Fitting a minibinder to the delta subunit of bacterial ATP synthase

How can a small protein cover a greasy patch while accommodating the charges around it? This helical site on bacterial ATP synthase subunit delta mixes nonpolar side chains, which favor burial, with acidic and basic ones, which are costly to take out of water. A 63-residue minibinder meets it mainly with its third helix.

Target sequence: MTGSKVAKRYAKALFSIGQEDRKVEEYAKALTAFTELYRKNPDFAGAISTRIFAMEDRKRVLNAVLDKSGLSGPVRNFLSLLLDKDRISAVEGITRYYGRLVDEASNIARAEVFVPRPLKTDALSRLEKSLGQMISKQVKLEVREDPSLIGGIMVKVGDLVLDGSMKAQLRGLRESL

Starting binder sequence: SSALVKILKRMLKKIVKLFRSGDPKDRKIGRKIFKKAKKIIAKNPDNEEIVDIGNQLTIQLGQ

Predicted complex (target, then binder):
């Protein structure tokens, strides 16, 4: 239940340090790289996140990976802290929330676009511009294919959902005008 | 309490500045202040703001 609050709290802590160091994006890259490694390597993730293993051994495994990655400084210390607090399994949520903080600071909104087929490049550019004008932010699209979308495309940006169905298109067009 | 949080935040800024100065004498002073801050933080495990200050110290300094 408190998992999203924990992720928010830790992400804000690292973000605050990143702002002070003027390395917000550098820390985002390092954090994201670790999280991808964590996600793609279940044996590694299990070795450091499970209480079955002694904390000493979990730290040894984490440190070995961090040494191999050449990671140092606040992001390394942050990941070590997460392990010490038994919160390393929250690293995916933390990374996601940190990225949202970076985007807000850069006035960028990331929008998920669900399409039944690949869009042409000019259609993507027009959609980005349209959404950007609507929300007064720079929009970056993340395209996802969903063949089950028979009625067209769906766009999610924050709490806003634009749907390709006839009703949602009419409602969205009225509000965007 | 609120007063203790304020003192710890000031100690945090001092410790980080001293550790980052590059002067060995400043690091010695910083280490003394850091030991005092750690004792206070350890005595207040249920105060979330104090725990957060401890986390900030760990992230910035590596303990």
């Amino acid at each position: 239940m408190t998992g999203s609050k924990v992720a928010k709290r830790y992400a804000k802590a690292l973000f605050s340090i990143g702002q002070e160091d003027r390395k917000v994006e550098e820390y985002a890259k390092a954090l994201t790289a670790f999280t991808e490694l964590y996600r793609k390597n279940p044996d590694f993730a299990g070795a450091i996140s499970t209480r079955i293993f002694a904390m000493e051994d979990r730290k040894r495994v984490l440190n070995a990976v961090l040494d191999k990655s050449g990671l140092s400084g606040p992001v390394r210390n942050f990941l070590s802290l997460l392990l010490d607090k038994d919160r390393i399994s929250a690293v995916e949520g933390i990374t996601r929330y940190y990225g949202r903080l970076v985007d807000e600071a850069s006035n960028i909104a990331r929008a998920e676009v669900f399409v039944p087929r690949p869009l042409k490049t000019d259609a993507l550019s027009r959609l980005e511009k349209s959404l950007g004008q609507m929300i007064s932010k720079q929009v970056k699209l993340e395209v996802r294919e969903d063949p089950s979308l028979i009625g067209g495309i769906m766009v999610k940006v924050g709490d806003l959902v634009l749907d390709g169905s006839m009703k949602a298109q009419l409602r969205g067009l009225r509000e965007s005008l | 309490s609120s007063a203790l949080v304020k003192i710890l935040k000031r100690m945090l800024k001092k410790i980080v500045k001293l550790f980052r100065s590059g002067d060995p004498k400043d690091r010695k002073i910083g280490r003394k202040i850091f030991k005092k801050a750690k004792k206070i933080i350890a005595k207040n495990p249920d105060n979330e703001e104090i725990v957060d200050i401890g986390n900030q110290l760990t992230i910035q300094l590596g303990q």

All structures and effects on binding described here are computed predictions, not measurements. Each design is made from, and compared with, the best one so far, called the parent sequence.

1. Problem: The binder's Gly62 sits in a loop and only grazes target Asn77. What does G62T do? Solution: Predicted affinity falls, and the binder cannot be placed reliably. Glycine may allow a backbone shape that the branched threonine resists. The change is dropped.

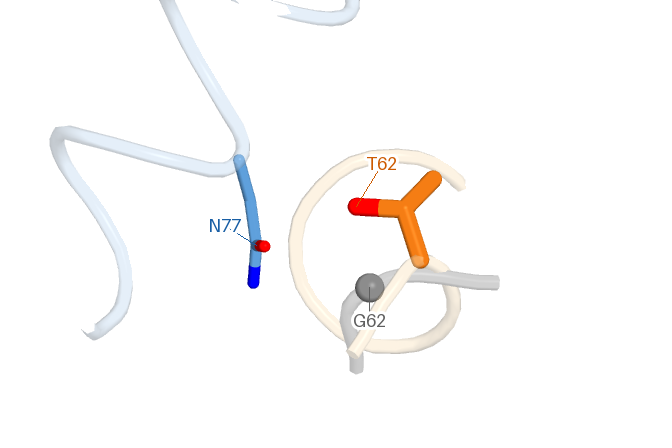
G62T beside target Asn77, with the old residue in gray, the new side chain in orange and the target in blue. Throughout, dashed lines are the polar contacts of just the one model drawn; the discussion ignores those that don't recur across predictions.

2. Problem: Leu61, on the binder's third helix, brushes target Asn77. Does an aromatic ring, L61F, make a difference? Solution: Predicted affinity stays about level, so the parent sequence stands. Phe61 meets Asn77 just as lightly, which suggests a peripheral position. A salt bridge appears between binder Glu48 and target Arg9, without evident benefit.

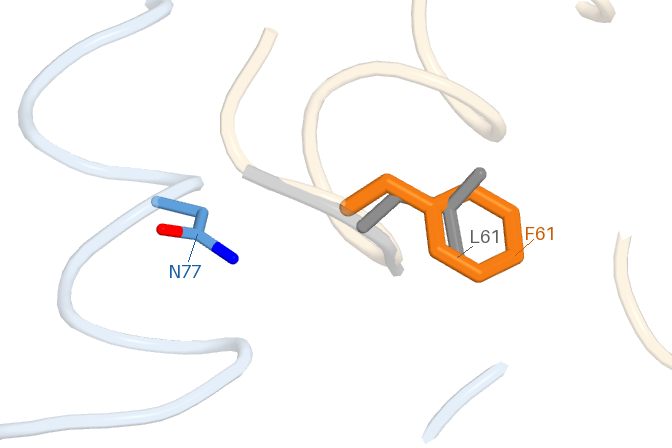
L61F next to target Asn77.

3. Problem: Ile59 of the third helix nestles among target Ile17, Pro74, Phe78 and Leu81, and its backbone hydrogen-bonds to target Asn77. How does I59F fare? Solution: It lowers predicted affinity and is set aside. No dependable pose emerges, but the rigid ring is plausibly too bulky for this nonpolar pocket.

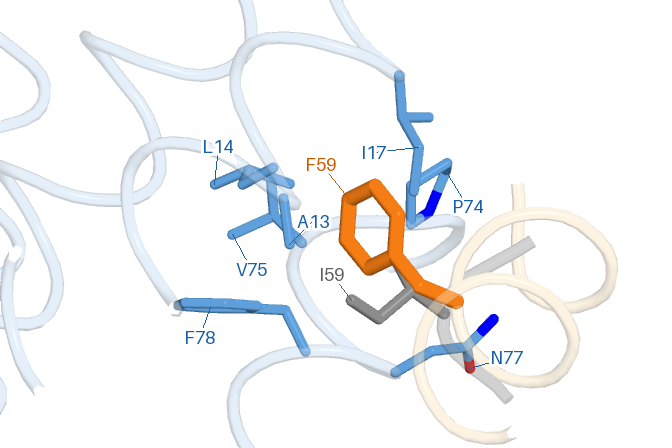
I59F laid onto the parent sequence's pose, among target residues including Ile17, Pro74 and Phe78.

4. Problem: Binder Thr58 rests against target Leu81, beside the pocket holding Ile59. What if both binder residues become methionine, T58M/I59M? Solution: Predicted affinity falls, and neither change is kept. The binding arrangement is uncertain. Flexible chains may fit less snugly than compact, branched ones, though the two effects cannot be separated.

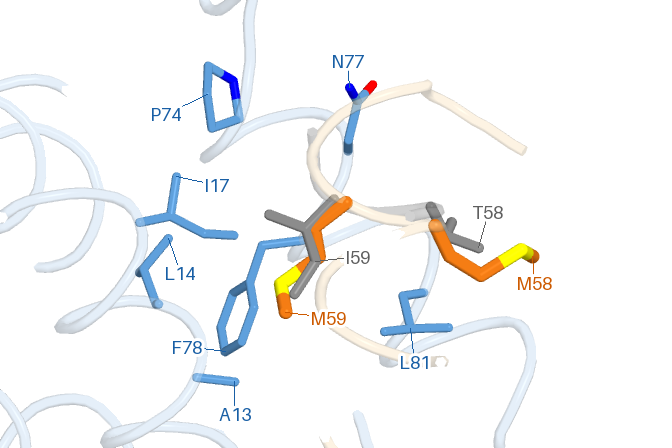
T58M/I59M with target residues including Ile17, Phe78 and Leu81.

5. Problem: On the third helix, Asp52 forms a salt bridge with target Arg9, and Gln60 leans on target Ile17. What follows from D52Y/Q60Y? Solution: Predicted affinity hardly moves, and the parent sequence remains. Tyr52 lies against target Arg9, Lys12 and Ala13, hydrogen-bonding to the backbone of the latter two, while Tyr60 still meets Ile17. Binder Arg20 gains a hydrogen bond to target Glu20's backbone, Gln56 gains one to target Ser16, and Ile59 reaches target Ala13. These additions may merely offset the lost salt bridge.

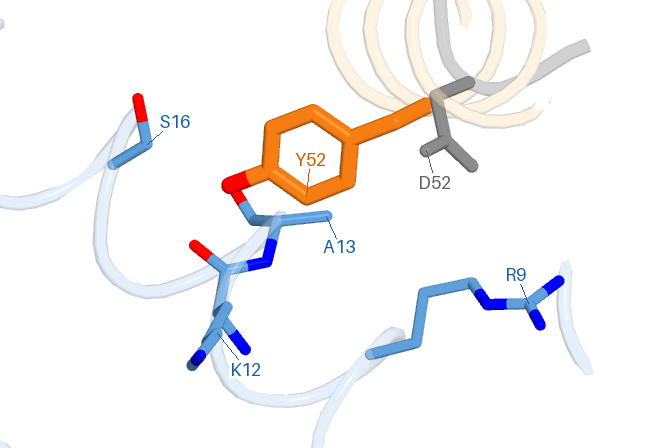
D52Y with target Arg9, Lys12, Ala13 and Ser16.

6. Problem: Arg20, on the binder's first helix, skims target Asp21, as Leu61 does target Asn77. What comes of R20K/L61F? Solution: The result is about the same predicted affinity, and the pair is not retained. Lys20 has no lasting target contact, Phe61 stays marginal, and binder Gln60 gains a hydrogen bond to target Glu20. Both changed positions probably contribute little here.

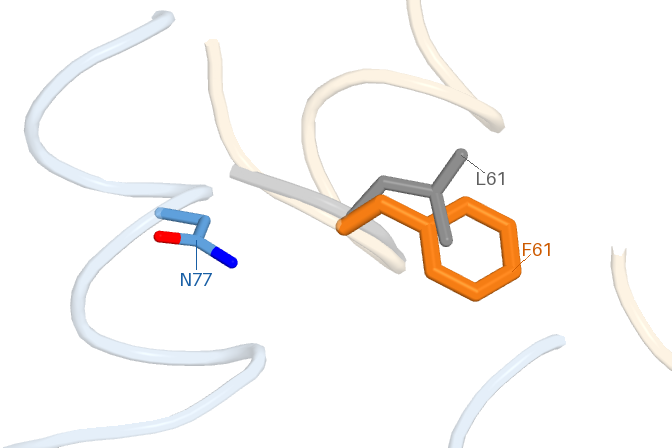
The L61F change of this pair, near target Asn77.

7. Problem: Leu12, on the binder's first helix, has no consistent contact with the target. What happens with L12R? Solution: Predicted affinity rises sharply, and this design becomes the parent sequence. Arg12 forms a salt bridge with target Glu20, which also accepts a hydrogen bond from binder Gln60. That hydrogen bond brings no gain in design 6, so arginine's own grip on the carboxylate is the likelier cause.

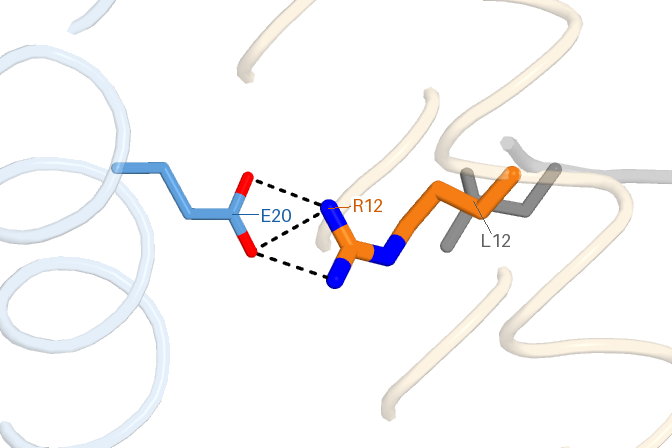
L12R with target Glu20.

8. Problem: Binder Ile59 still sits among target Ile17, Pro74, Phe78 and Leu81. What is the effect of I59H? Solution: Predicted affinity falls steeply, so isoleucine stays. The complex has no trustworthy pose. A likely reason is that histidine's polar nitrogens would give up water for a largely nonpolar pocket.

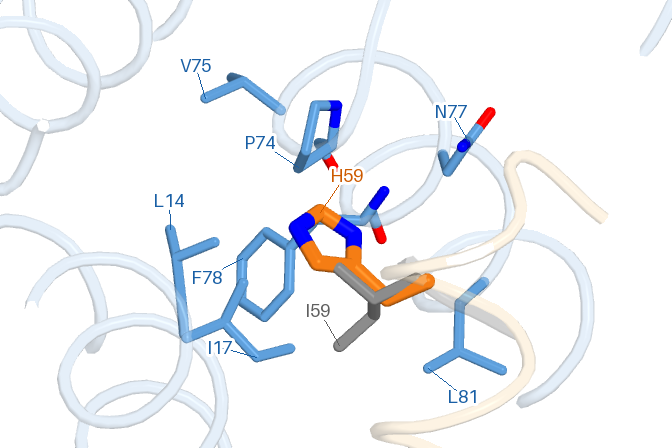
I59H laid onto the parent sequence's pose, with target residues including Ile17, Phe78 and Leu81.

9. Problem: I59V shortens the binder's isoleucine in that same pocket by one carbon. How does the design respond? Solution: Predicted affinity falls, and the change is discarded. Val59 keeps target Ile17, Pro74 and Phe78 and the backbone hydrogen bond to Asn77, but loses Leu81. Binder Glu48 also loses its backbone hydrogen bond to target Arg9. Valine probably underfills the pocket.

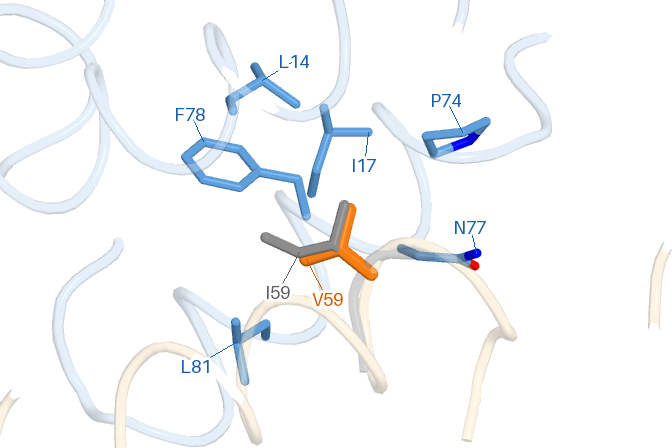
I59V among target Leu14, Ile17, Pro74, Asn77, Phe78 and Leu81.

10. Problem: Binder Asp52 pairs with target Arg9. What does D52F bring? Solution: Predicted affinity rises, and Phe52 joins Arg12 in the parent sequence. The ring lies against target Lys12 and Ala13. Binder Gln56 gains a hydrogen bond to target Ser16, and Ile59 reaches target Ala13 and Leu14. The salt bridge goes, as do binder Glu48's contacts with Arg9, but nonpolar burial and a better-seated helix seem to outweigh them.

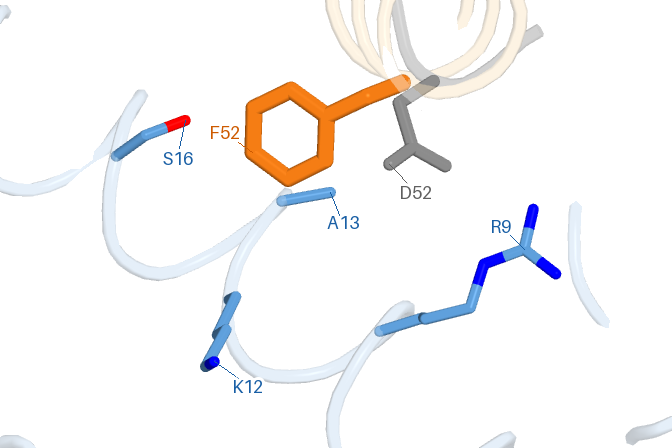
D52F with target Arg9, Lys12, Ala13 and Ser16.

11. Problem: Binder Arg12 makes a salt bridge with target Glu20. How does another positive side chain, R12K, compare? Solution: There is a large fall in predicted affinity, and arginine is retained. Lysine still forms the salt bridge, so the contacts do not explain the loss. Arginine's longer reach and flat guanidinium group may suit the carboxylate better.

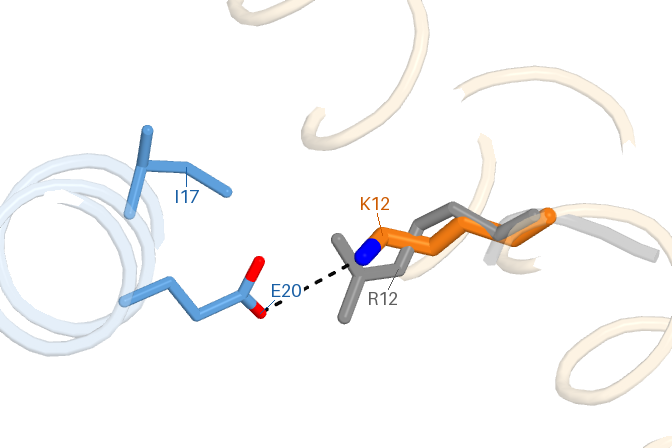
R12K with target Ile17 and Glu20.

12. Problem: Binder Phe52 covers target Lys12 and Ala13. What does adding a hydroxyl, F52Y, do? Solution: Predicted affinity falls, leaving the parent sequence as it is. Tyr52 keeps both contacts and hydrogen-bonds to the backbone of target Lys12. That bond may not repay the cost of stripping water from the hydroxyl, which would also fit the level result of design 5.

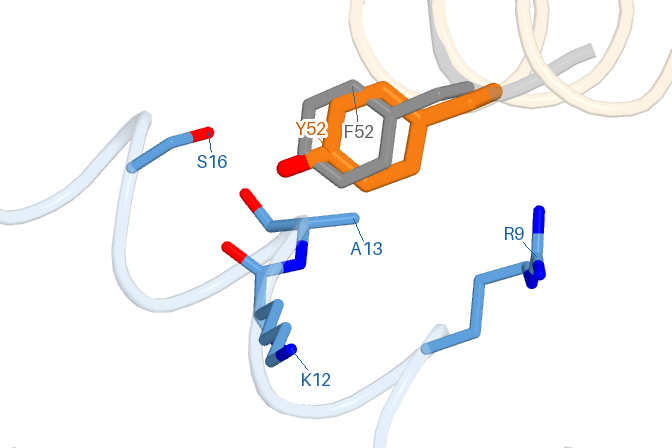
F52Y beside target Arg9, Lys12, Ala13 and Ser16.

13. Problem: F52L swaps the binder's ring over target Lys12 and Ala13 for an aliphatic chain. What is the result? Solution: Predicted affinity falls a long way, so phenylalanine stays. Leu52 touches only Ala13, and binder Ile59 loses target Leu14. Being nonpolar is apparently not enough here, and the breadth of the ring probably matters.

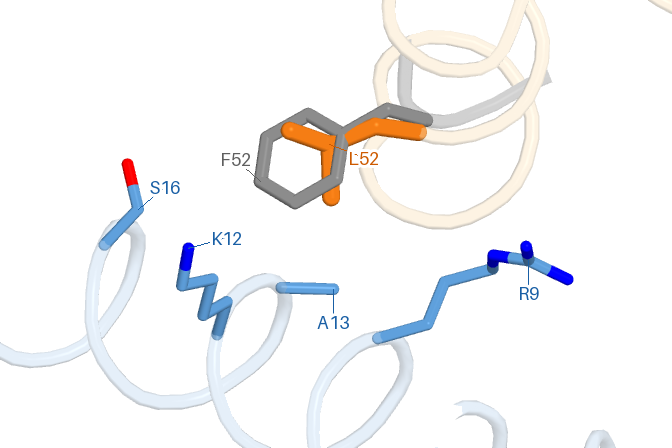
F52L near target Arg9, Lys12, Ala13 and Ser16.

14. Problem: Asn55, on the third helix, lies against target Leu81. Does N55Y alter the prediction? Solution: Predicted affinity is essentially unchanged, and the change is not carried forward. Tyr55 keeps Leu81, adds target Arg9, Tyr10 and Ala13, and hydrogen-bonds to Tyr10, while binder Glu48 meets Arg9 again. The cost of burying polar groups may cancel the wider contact.

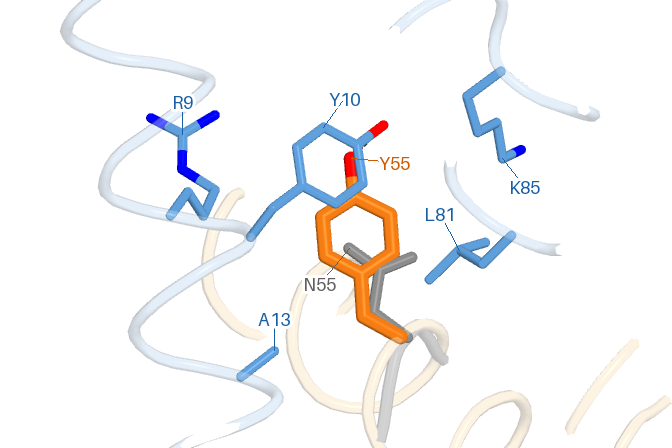
N55Y with target Arg9, Tyr10, Ala13, Leu81 and Lys85.

15. Problem: Binder Thr58 also touches target Leu81. What happens when T58S removes its methyl group? Solution: Predicted affinity holds roughly steady, and the parent sequence keeps threonine. Ser58 still reaches Leu81, although binder Ile59 no longer does. The methyl group appears to matter little.

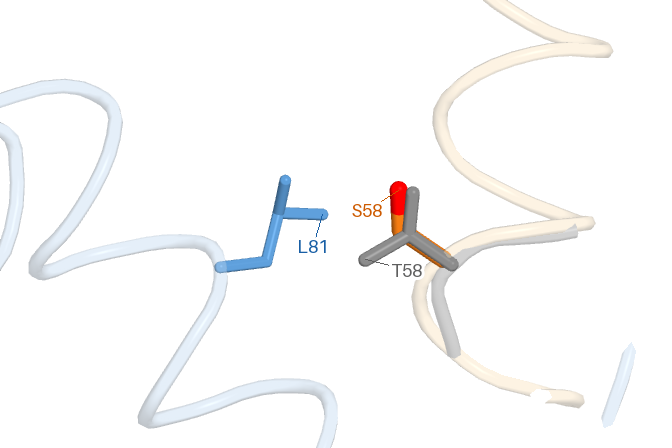
T58S beside target Leu81.

16. Problem: In the current parent sequence, binder Arg20 forms a salt bridge with target Asp21, and Asn55 contacts target Leu81. How does R20Y/N55L fare? Solution: Little happens to predicted affinity, and neither change is adopted. Tyr20 finds no stable partner, Leu55 meets target Arg9, Tyr10 and Ala13 instead of Leu81, and binder Phe52 adds target Ser16. The changes may each be neutral or may cancel.

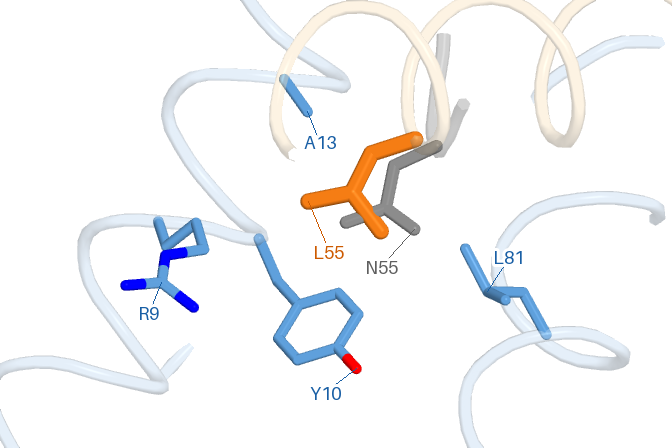
N55L with target Arg9, Tyr10, Ala13 and Leu81.

17. Problem: Ile7, on the binder's first helix, makes no persistent target contact, and Leu61 grazes target Asn77. What does I7K/L61F do? Solution: Predicted affinity rises, and both changes enter the parent sequence. The contacts do not show why: Lys7 has no regular target partner, Phe61 only brushes Asn77, and binder Ile59 loses target Leu81. L61F alone is neutral in design 2, which hints at an indirect role for Lys7, but the parent sequence differs and I7K is never tested alone.

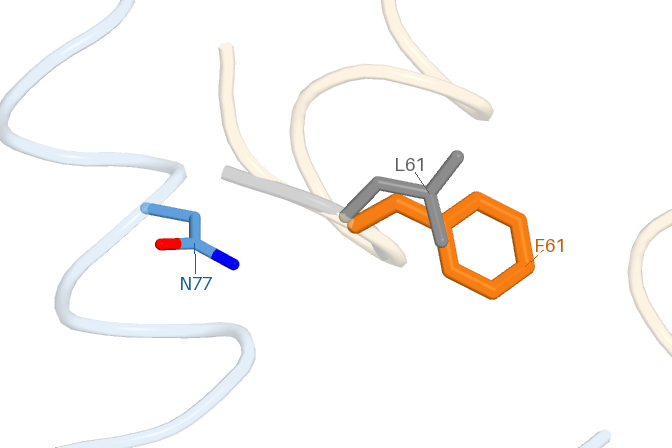
L61F alongside target Asn77.

The best design overall is design 17, which carries I7K/L12R/D52F/L61F. Its predicted affinity is far above that of the start, and its interface is modelled with confidence.

Final binder sequence: SSALVKKLKRMRKKIVKLFRSGDPKDRKIGRKIFKKAKKIIAKNPDNEEIVFIGNQLTIQFGQ

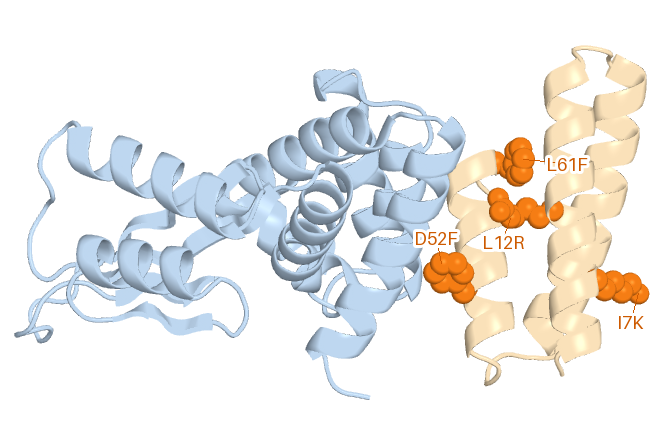
The whole final complex, with the target in pale blue, the binder in pale orange and side chains that differ from the start as orange spheres.

What, then, does this target want from a binder? The predictions favor isoleucine at binder position 59, seated among target Ala13, Leu14, Ile17, Pro74 and Phe78, with its backbone hydrogen-bonded to Asn77. They also favor phenylalanine at position 52, across target Lys12 and Ala13, and arginine at position 12, paired with target Glu20. Around these anchors, binder Gln56 and Gln60 flank target Ile17, and Gln56 hydrogen-bonds to target Ser16. Binder positions 55 and 58, beside target Leu81, tolerate some variation, while Lys7 and Phe61 are favored as a pair for unclear reasons.

The predictions disfavor a smaller, aromatic or polar residue at binder position 59, tyrosine or leucine in place of Phe52, lysine in place of Arg12, and threonine at Gly62. Extra contacts alone do not reliably raise predicted affinity, and at the anchors even close chemical relatives lower it.